# Designing a minibinder against a VapC family toxin

The target is a bacterial VapC family toxin from a type II toxin-antitoxin system.

Target sequence: MKPVVVVDASVAIKWFVSESPDDGDTEEALDLLRAYRDDRLEFYQPPIWRAEVLAVLSRIVPDKVEQHTWKLLAFDYNEASGSALYLRAVQLSIQLGHHLFDTIYHASALSHPSATLITADEKFRIKAESLGRVLSLKRWREIYS

Starting binder sequence: MKRSSSSAKKELMNLMARALANVNKSKNAGSKLDSESDSSKSNRSLRKRAIFLLIFIDDMSAETIKELFEILQELRRR

Folding the sequences together gives this model.
């Protein structure tokens, strides 16, 4: 019974853009990807995930974005879909006072039987915490608890 | 214009990334019913390892690059 996670762009960009060794979040993002490598978790992502990550990468590393595009196209994950996803994302956006492009990740987790959103966006995590199914990147290993 | 070793490495990484993306796209397009055979699970594990190696290929040793190449050849064979 393998855990399922949703990651947003705040997590995924850490795989592609090196940060200071003092950034503990970078190591946590790497360890999360190692768990995927070792078949200890699966990814479940909304349709806009690749586009959002690439929008960020095209701005901050334009000289590498073509290579990163192929990497993201190679990424093998199950995709959240359907009208219930969007309706829940809208409800969360209104309820939390937060923009839809972030709440769709939480809606993706909530639309799955057991998925958890892993995010490095602490402002969003704090807003969403009481609804469950969301963890900070620093605490991602709690999916195994 | 003369190619540096850094430029040649970038071209190789692009080719490997494109090859893996095409292999994964082909596999995913062909299967909607999830029949969990041992061969299908083995291929998913190889793809996950290949994706991981690919993301970090910039800083990996020649041995790691060779491992990724061998995985790609095996996935194409299957």
């Amino acid at each position: 019974m393998k855990p399922v996670v949703v990651v947003d762009a705040s997590v995924a960009i850490k795989w592609f853009v090196s940060e200071s060794p003092d950034d503990g979040d970078t190591e946590e993002a790497l360890d999360l990807l190692r768990a995927y490598r070792d078949d200890r978790l699966e990814f479940y992502q909304p349709p806009i995930w690749r586009a959002e990550v690439l929008a960020v990468l095209s701005r901050i590393v334009p000289d590498k974005v073509e290579q990163h595009t192929w990497k993201l196209l190679a990424f093998d994950y199950n995709e959240a879909s359907g009208s219930a996803l969007y309706l829940r994302a809208v409800q969360l956006s209104i309820q939390l006072g937060h923009h839809l492009f972030d709440t769709i990740y939480h809606a993706s987790a909530l639309s799955h039987p057991s998925a958890t959103l892993i995010t490095a966006d602490e402002k969003f995590r704090i807003k969403a915490e009481s609804l469950g199914r969301v963890l900070s990147l620093k605490r991602w290993r709690e999916i195994y608890s | 214009m003369k190619r540096s070793s850094s430029s040649a490495k970038k071209e190789l990484m692009n080719l490997m990334a494109r090859a893996l993306a095409n292999v994964n796209k082909s596999k995913n397009a062909g299967s909607k019913l999830d029949s969990e055979s041992d061969s299908s699970k083995s291929n998913r594990s190889l793809r996950k390892r290949a994706i991981f190696l690919l993301i970090f290929i910039d800083d990996m040793s020649a041995e790691t690059i060779k491992e990724l190449f061998e995985i790609l050849q095996e996935l194409r064979r299957r």

Nothing here is measured experimentally; all structures and binding effects are computational predictions.

## Across the binder's helices

Round 1. Is L12I with K48R and I51V predicted to improve binding, or is it a liability?

Result: Neither; it is about neutral, so the starting binder remains the template, the best design so far. On binder helix 2, Arg48 keeps lysine's salt bridges to target Asp39 and Glu42 and adds target Asp76, which the shorter Val51 no longer reaches. Binder Arg47 loses its own bridge to Asp76, so gains and losses may cancel. Position 12 makes no lasting contact.

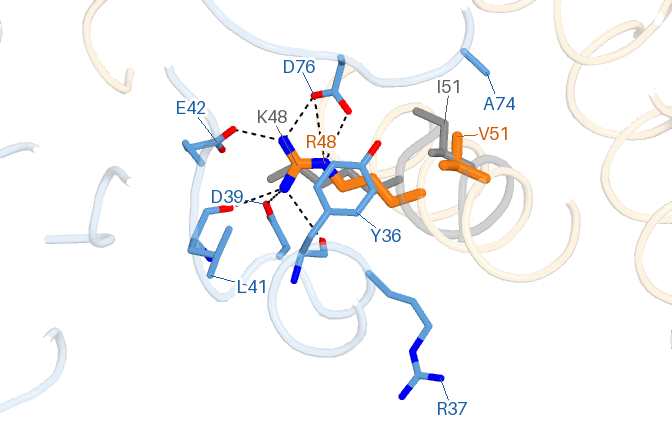
K48R and I51V near target Tyr36, Asp39, Glu42 and Asp76, with old side chains gray, new ones orange and target residues blue. Each close-up shows one of several predicted models, with close polar atoms joined by dashes; only those that persist from model to model count as bonds in the text.

Round 2. Would ordering D58E with F69Y be expected to give me a better binder?

Result: No, a roughly equivalent one. In a binder loop, Asp58 only grazes target Gln67, and the longer glutamate merely brushes more of that area. Neither ring at position 69, on helix 3, steadily engages the target.

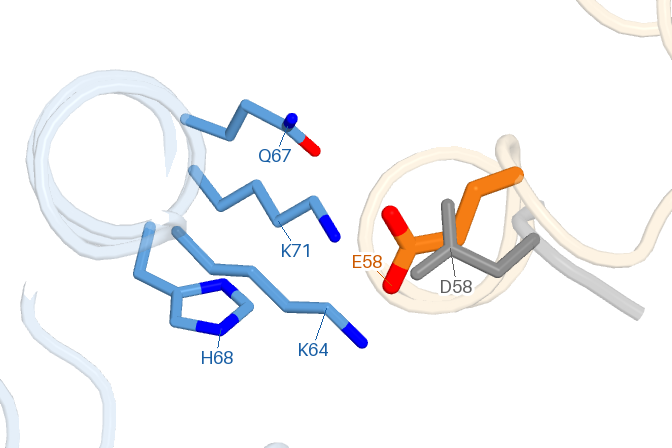
D58E near target Lys64, Gln67, His68 and Lys71.

Round 3. What is the expected binding outcome of N14S, R18K and N28R?

Result: Probably unchanged binding. On binder helix 1, Ser14 gains contact with target Trp70, and Lys18 rests against that ring as arginine did. Arg28 gives up asparagine's hydrogen bond to target Asp76, a loss perhaps offset by a new salt bridge from binder Asp58 to target Lys71.

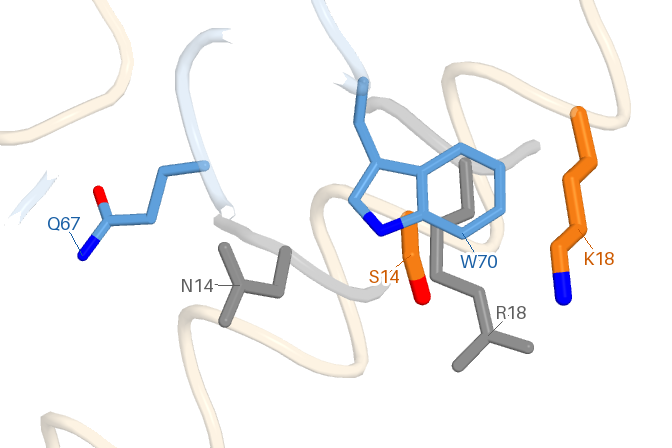
N14S and R18K near target Gln67 and Trp70.

Round 4. Is K10W with L20I predicted to help binding or hinder it?

Result: Neither; the pair is about neutral. On helix 1, binder Lys10 skims target Asp63 and Gln67, whereas the broad tryptophan lies against target Glu66 and Gln67. Binder Ile20 meets target Ala74 just as leucine did. More contact alone does not ensure a better prediction.

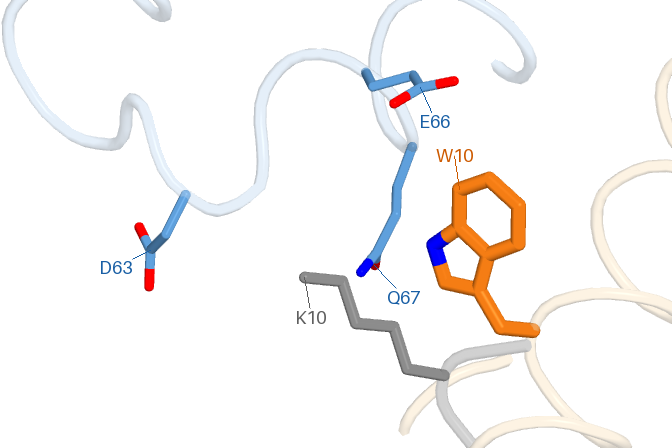
K10W near target Asp63, Glu66 and Gln67.

## Helix 2 and the surface around target Leu33 and Asp39

Round 5. Would ordering M13K, N28R and I55D give me a better predicted binder?

Result: No, a far worse one. In the template, helix 2's Ile55 nestles among target Trp15, Phe16, Leu33 and Phe75, while binder Met13 touches target Gln67 and binder Asn28 hydrogen-bonds to target Asp76. The variant cannot be placed reliably. Putting a charged aspartate against a hydrophobic patch is a plausible cause, though that mutation is not tested alone.

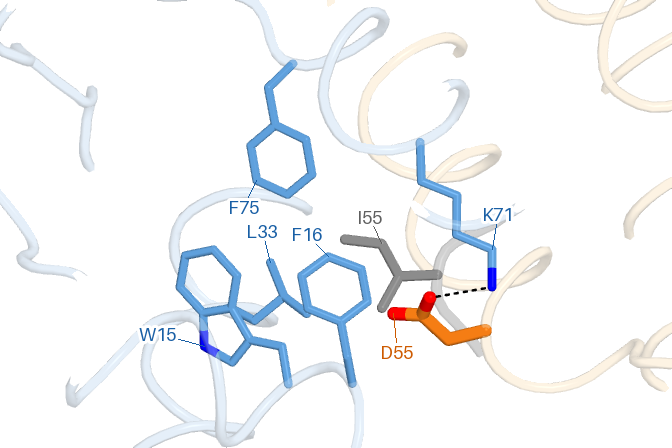
I55D with target Trp15, Phe16, Leu33 and Phe75.

Round 6. What is the expected binding outcome of M13Q, K48D and F52E?

Result: Probably diminished binding. The variant's position on the target is uncertain, leaving the old contacts as the only guide. Binder Lys48 pairs with target Asp39 and Glu42, which would likely repel aspartate. Binder Phe52 covers target Leu30, Leu33, Arg34 and Arg37, offering a nonpolar face that glutamate lacks. M13Q may also disturb the contact with target Gln67.

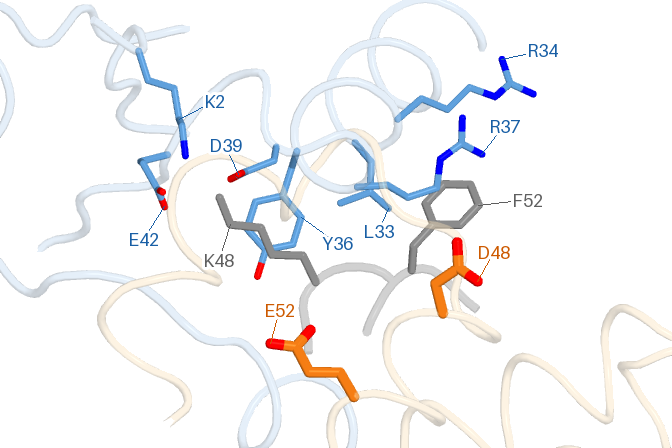
K48D and F52E laid onto the earlier design's pose, near target Leu33, Arg37, Asp39 and Glu42.

Round 7. Does F52A with I55N improve computed binding, or is it a liability?

Result: It is a large liability. No dependable bound arrangement emerges. Alanine removes the binder's ring from target Leu30 and Leu33, and asparagine puts a polar amide where isoleucine meets target Phe16 and Phe75. Both probably erode helix 2's hydrophobic face, but their shares cannot be separated.

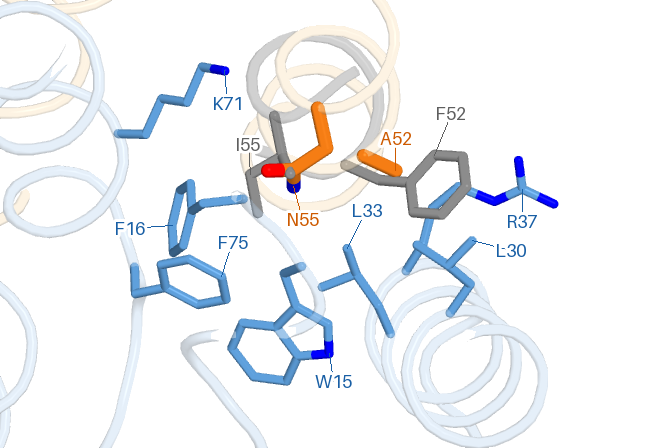
F52A and I55N with target Trp15, Phe16, Leu30, Leu33 and Phe75.

Round 8. Would ordering S45R, I51V and F69Y give me a better binder than I have now?

Result: Yes, a better one by prediction, and it becomes the template. On helix 2, Ser45 hardly reaches target Asp39, while the long, positive arginine forms a salt bridge with it. Binder Val51 keeps target Tyr36 and Phe75 but releases Ala74 and Asp76; binder Tyr69 has no steady partner. Since I51V and F69Y appeared in neutral rounds, the bridge is the likeliest explanation, though unproven.

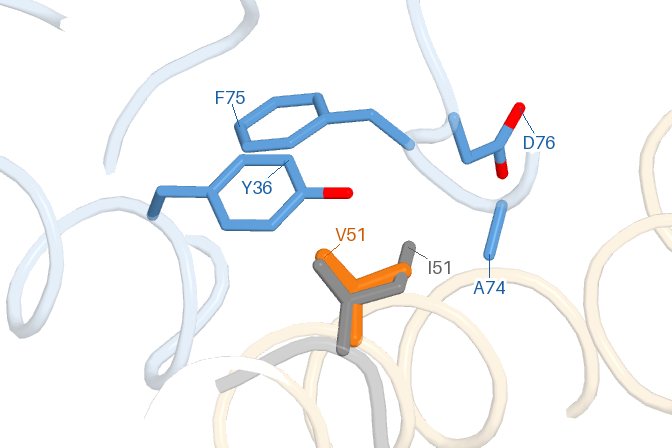
I51V near target Tyr36, Ala74, Phe75 and Asp76.

Round 9. What is the expected binding outcome of R18W, R45H and I55W?

Result: Probably greatly diminished binding. The modelled complex is too uncertain to read. Tryptophan may be too bulky for binder Ile55's place beside target Trp15 and Phe16. Mostly uncharged histidine is unlikely to preserve the bridge to target Asp39, and R18W alters a contact with target Trp70.

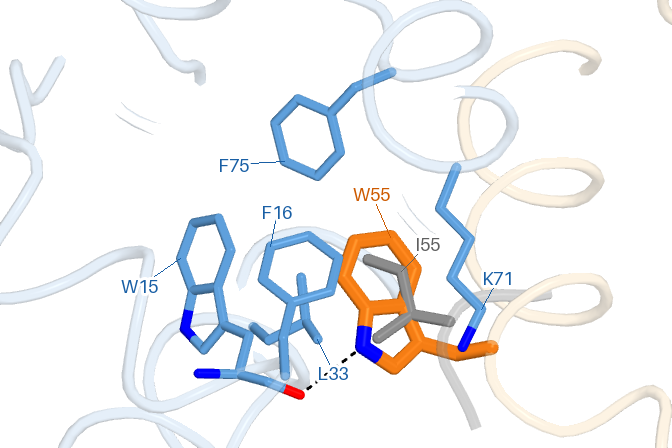
I55W with target Trp15, Phe16, Leu33 and Phe75.

Round 10. Is S42E with K48R a predicted improvement or a liability?

Result: It is a liability. Binder position 42, on helix 2, has no stable contact either way, and Arg48 again adds a bridge to target Asp76. However, binder Arg44 loses its bridge to target Glu42, and binder Arg45 sits less snugly against target Asp39. Disturbing this charged network may cost more than the added bridge supplies.

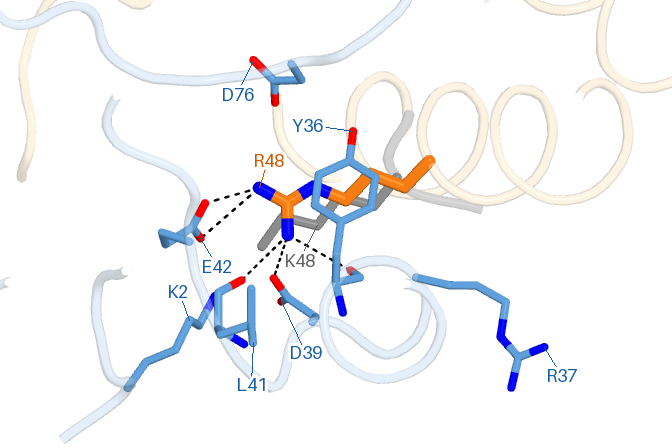
K48R near target Lys2, Tyr36, Asp39, Glu42 and Asp76.

Round 11. Would ordering I55T with D58E be expected to give me a better binder?

Result: No, a much worse one. The variant finds no trustworthy placement. Threonine is smaller and more polar than isoleucine and may cover target Trp15, Phe16, Leu33 and Phe75 too poorly in this template. D58E belonged to a neutral pair in round 2, which points toward I55T without isolating it.

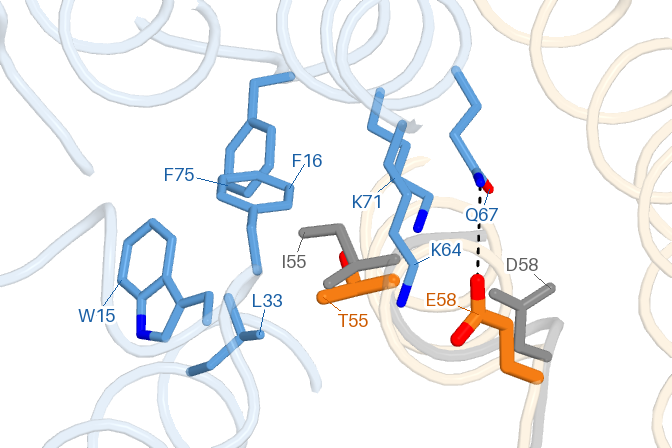
I55T and D58E with target Trp15, Phe16, Leu33, Gln67 and Lys71.

## Helices 3 and 2 along the target surface

Round 12. What is the expected binding outcome of I65L with L72N?

Result: Probably greatly improved binding, and this becomes the template. Neither helix 3 position had a steady contact before. Now binder Leu65 lies against target Gln67, Trp70 and Lys71, and binder Asn72 hydrogen-bonds to the backbone of target Ala74, which leucine's side chain cannot do.

The binder also shifts. Its Met13, Ala17 and Arg18 leave target Gln67 and Trp70, while its Arg3 and Ile57 gain hydrogen bonds to target Trp15 and Lys71, respectively. Helix 3 apparently takes over from helix 1, so the gain may belong to the whole rearrangement.

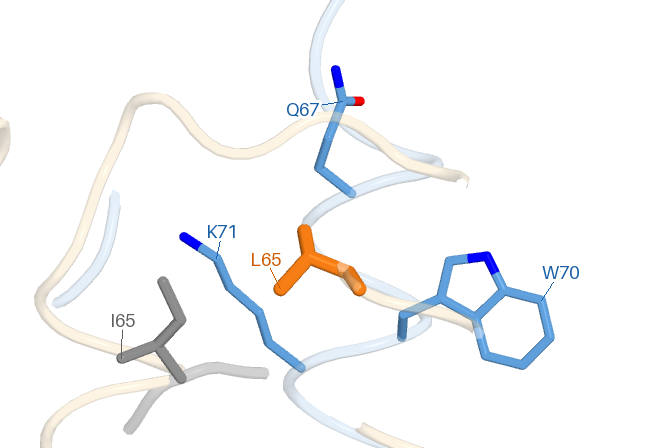
I65L near target Gln67, Trp70 and Lys71, with the old binder laid onto the new pose.

Round 13. Do K48R, L54M and I55T improve modelled binding, or are they a liability?

Result: They improve it, and all three join the template. Binder Arg48 adds contact with target Arg37 and a bridge to target Asp76, as binder Arg76 loses its own bridge there. Binder Met54, like leucine, only skims the surface. Binder Thr55 touches target Trp15, Phe16 and Leu33, giving up target Phe75 and a backbone hydrogen bond to target Lys71.

K48R and I55T both appeared in losing rounds. The shifted pose or their new companions may explain the difference.

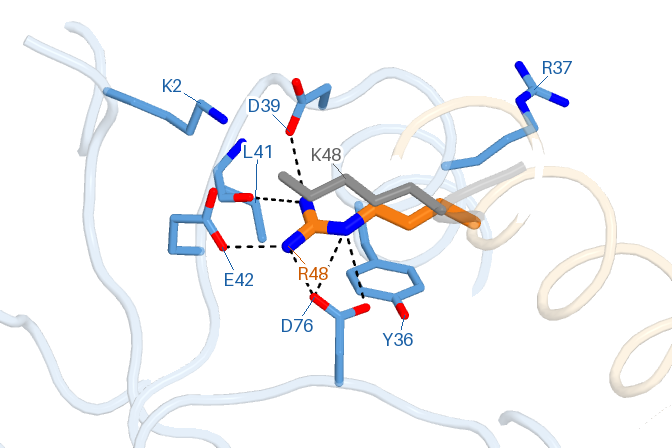
K48R near target Tyr36, Arg37, Asp39, Glu42 and Asp76.

## The binder's loops and neighboring helices

Round 14. Would ordering R3L, L53T and D58E give me a better predicted binder?

Result: No, a far worse one. Binder Arg3, in the N-terminal loop, hydrogen-bonds to target Ser18 and the backbone of target Trp15; leucine has no polar group to continue this. Binder position 53 stays uninvolved, position 58 loses faint contacts, and Val51 parts from target Tyr36. The missing hydrogen bonds are a plausible cause.

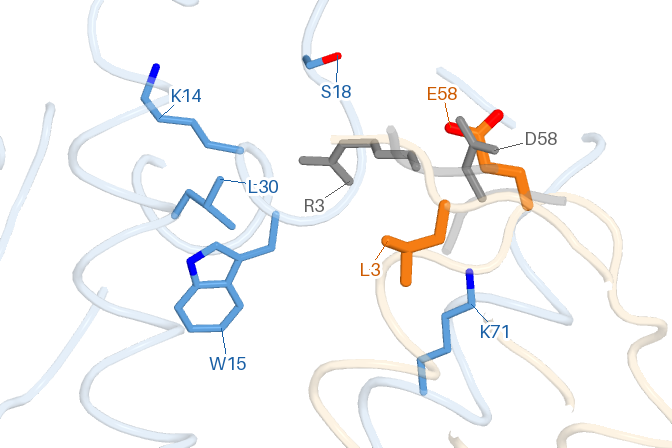
R3L and D58E with target Lys14, Trp15, Ser18 and Lys71.

Round 15. What is the expected binding outcome of N14T with I57E?

Result: Probably sharply diminished binding. Binder position 14 has no lasting contact either way, but loop residue 57 loses its backbone hydrogen bond to target Lys71. Glutamate has the same backbone groups as isoleucine, so it may act by reshaping the loop. Binder Arg3 also loses its bond to target Trp15.

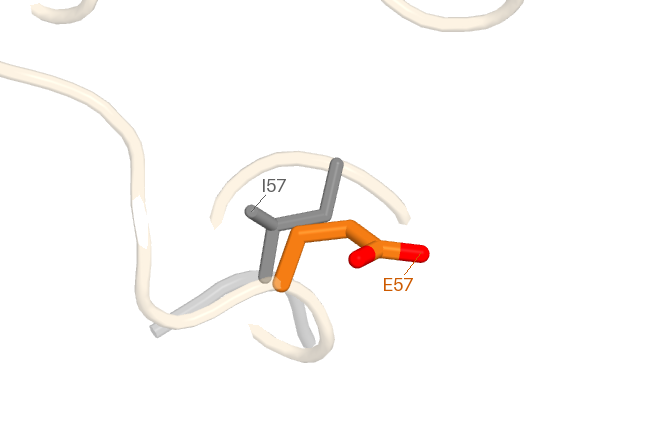
I57E, with no target residue near enough to draw.

Round 16. Is F52I with S61T predicted to improve binding, or is it a liability?

Result: It is a major liability. Binder Ile52 keeps target Leu33 and Arg37 and gains Tyr36, but misses Leu30 and Arg34, suggesting that the flat ring spans this surface better. The binder's Arg3, Val51 and Thr55 also lose contacts. Loop position 61 just brushes target Gln67 in both versions.

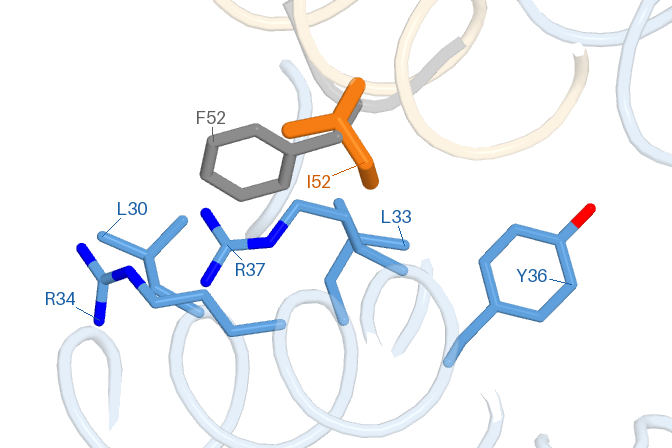
F52I near target Leu30, Leu33, Arg34, Tyr36 and Arg37.

Round 17. Would ordering R45Y, A62N and R76Q give me a better binder than I have now?

Result: No, the prediction is much worse. On helix 3, binder Ala62 fits against target Glu66 and Gln67, and binder Arg76 against target Asp76; binder Arg45 by now only grazes target Asp39. None of the replacements holds a steady contact. Asparagine may be too large for alanine's place, while the other mutations remove positive charge near target acids.

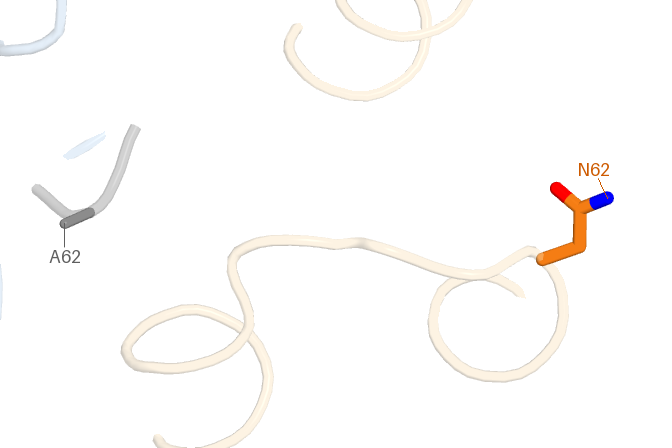
A62N with the old binder laid onto the new pose and no target residue near enough to draw.

## The interface as a whole

The best design comes from round 13 and is predicted to bind far better than the start. It carries S45R, K48R, I51V, L54M, I55T, I65L, F69Y and L72N.

Final binder sequence: MKRSSSSAKKELMNLMARALANVNKSKNAGSKLDSESDSSKSNRRLRRRAVFLMTFIDDMSAETLKELYEINQELRRR

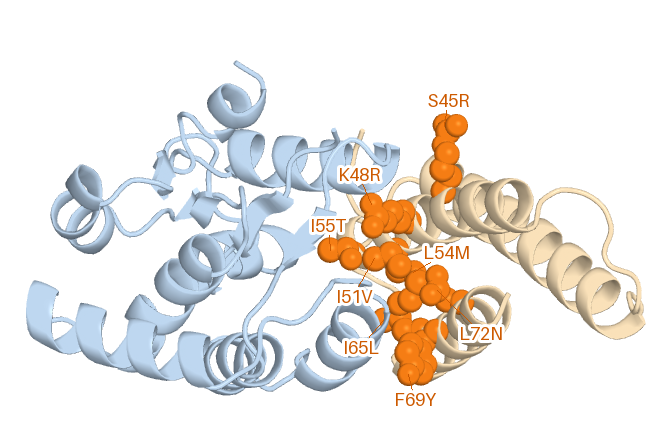
The final complex, with the target pale blue, the binder pale orange and side chains that differ from the start as orange spheres.

The predictions favor a largely hydrophobic face on binder helix 2: Phe52 across target Leu30 and Leu33, Phe56 beside it, and compact Val51 against target Tyr36 and Phe75. Binder position 55 suits a modest, branched side chain, with threonine succeeding only after the shift and alongside K48R and L54M. Nearby, they favor positive binder residues at 44 and 48, facing the target's acidic patch around Asp39.

On helix 3, the favored design places small Ala62 against target Glu66 and Gln67, gathers Leu65, Lys66 and Tyr69 around target Trp70, and sets Arg76 beside target Asp76. In the loops, it keeps hydrogen bonds from binder Arg3 and Ile57.

Because every round combines mutations, the cautions are inferences. The predictions favor avoiding acids at binder positions 48, 52 and 57, loss of the ring at 52, aspartate, asparagine or tryptophan at 55, and changes that detach binder Arg3 from target Trp15.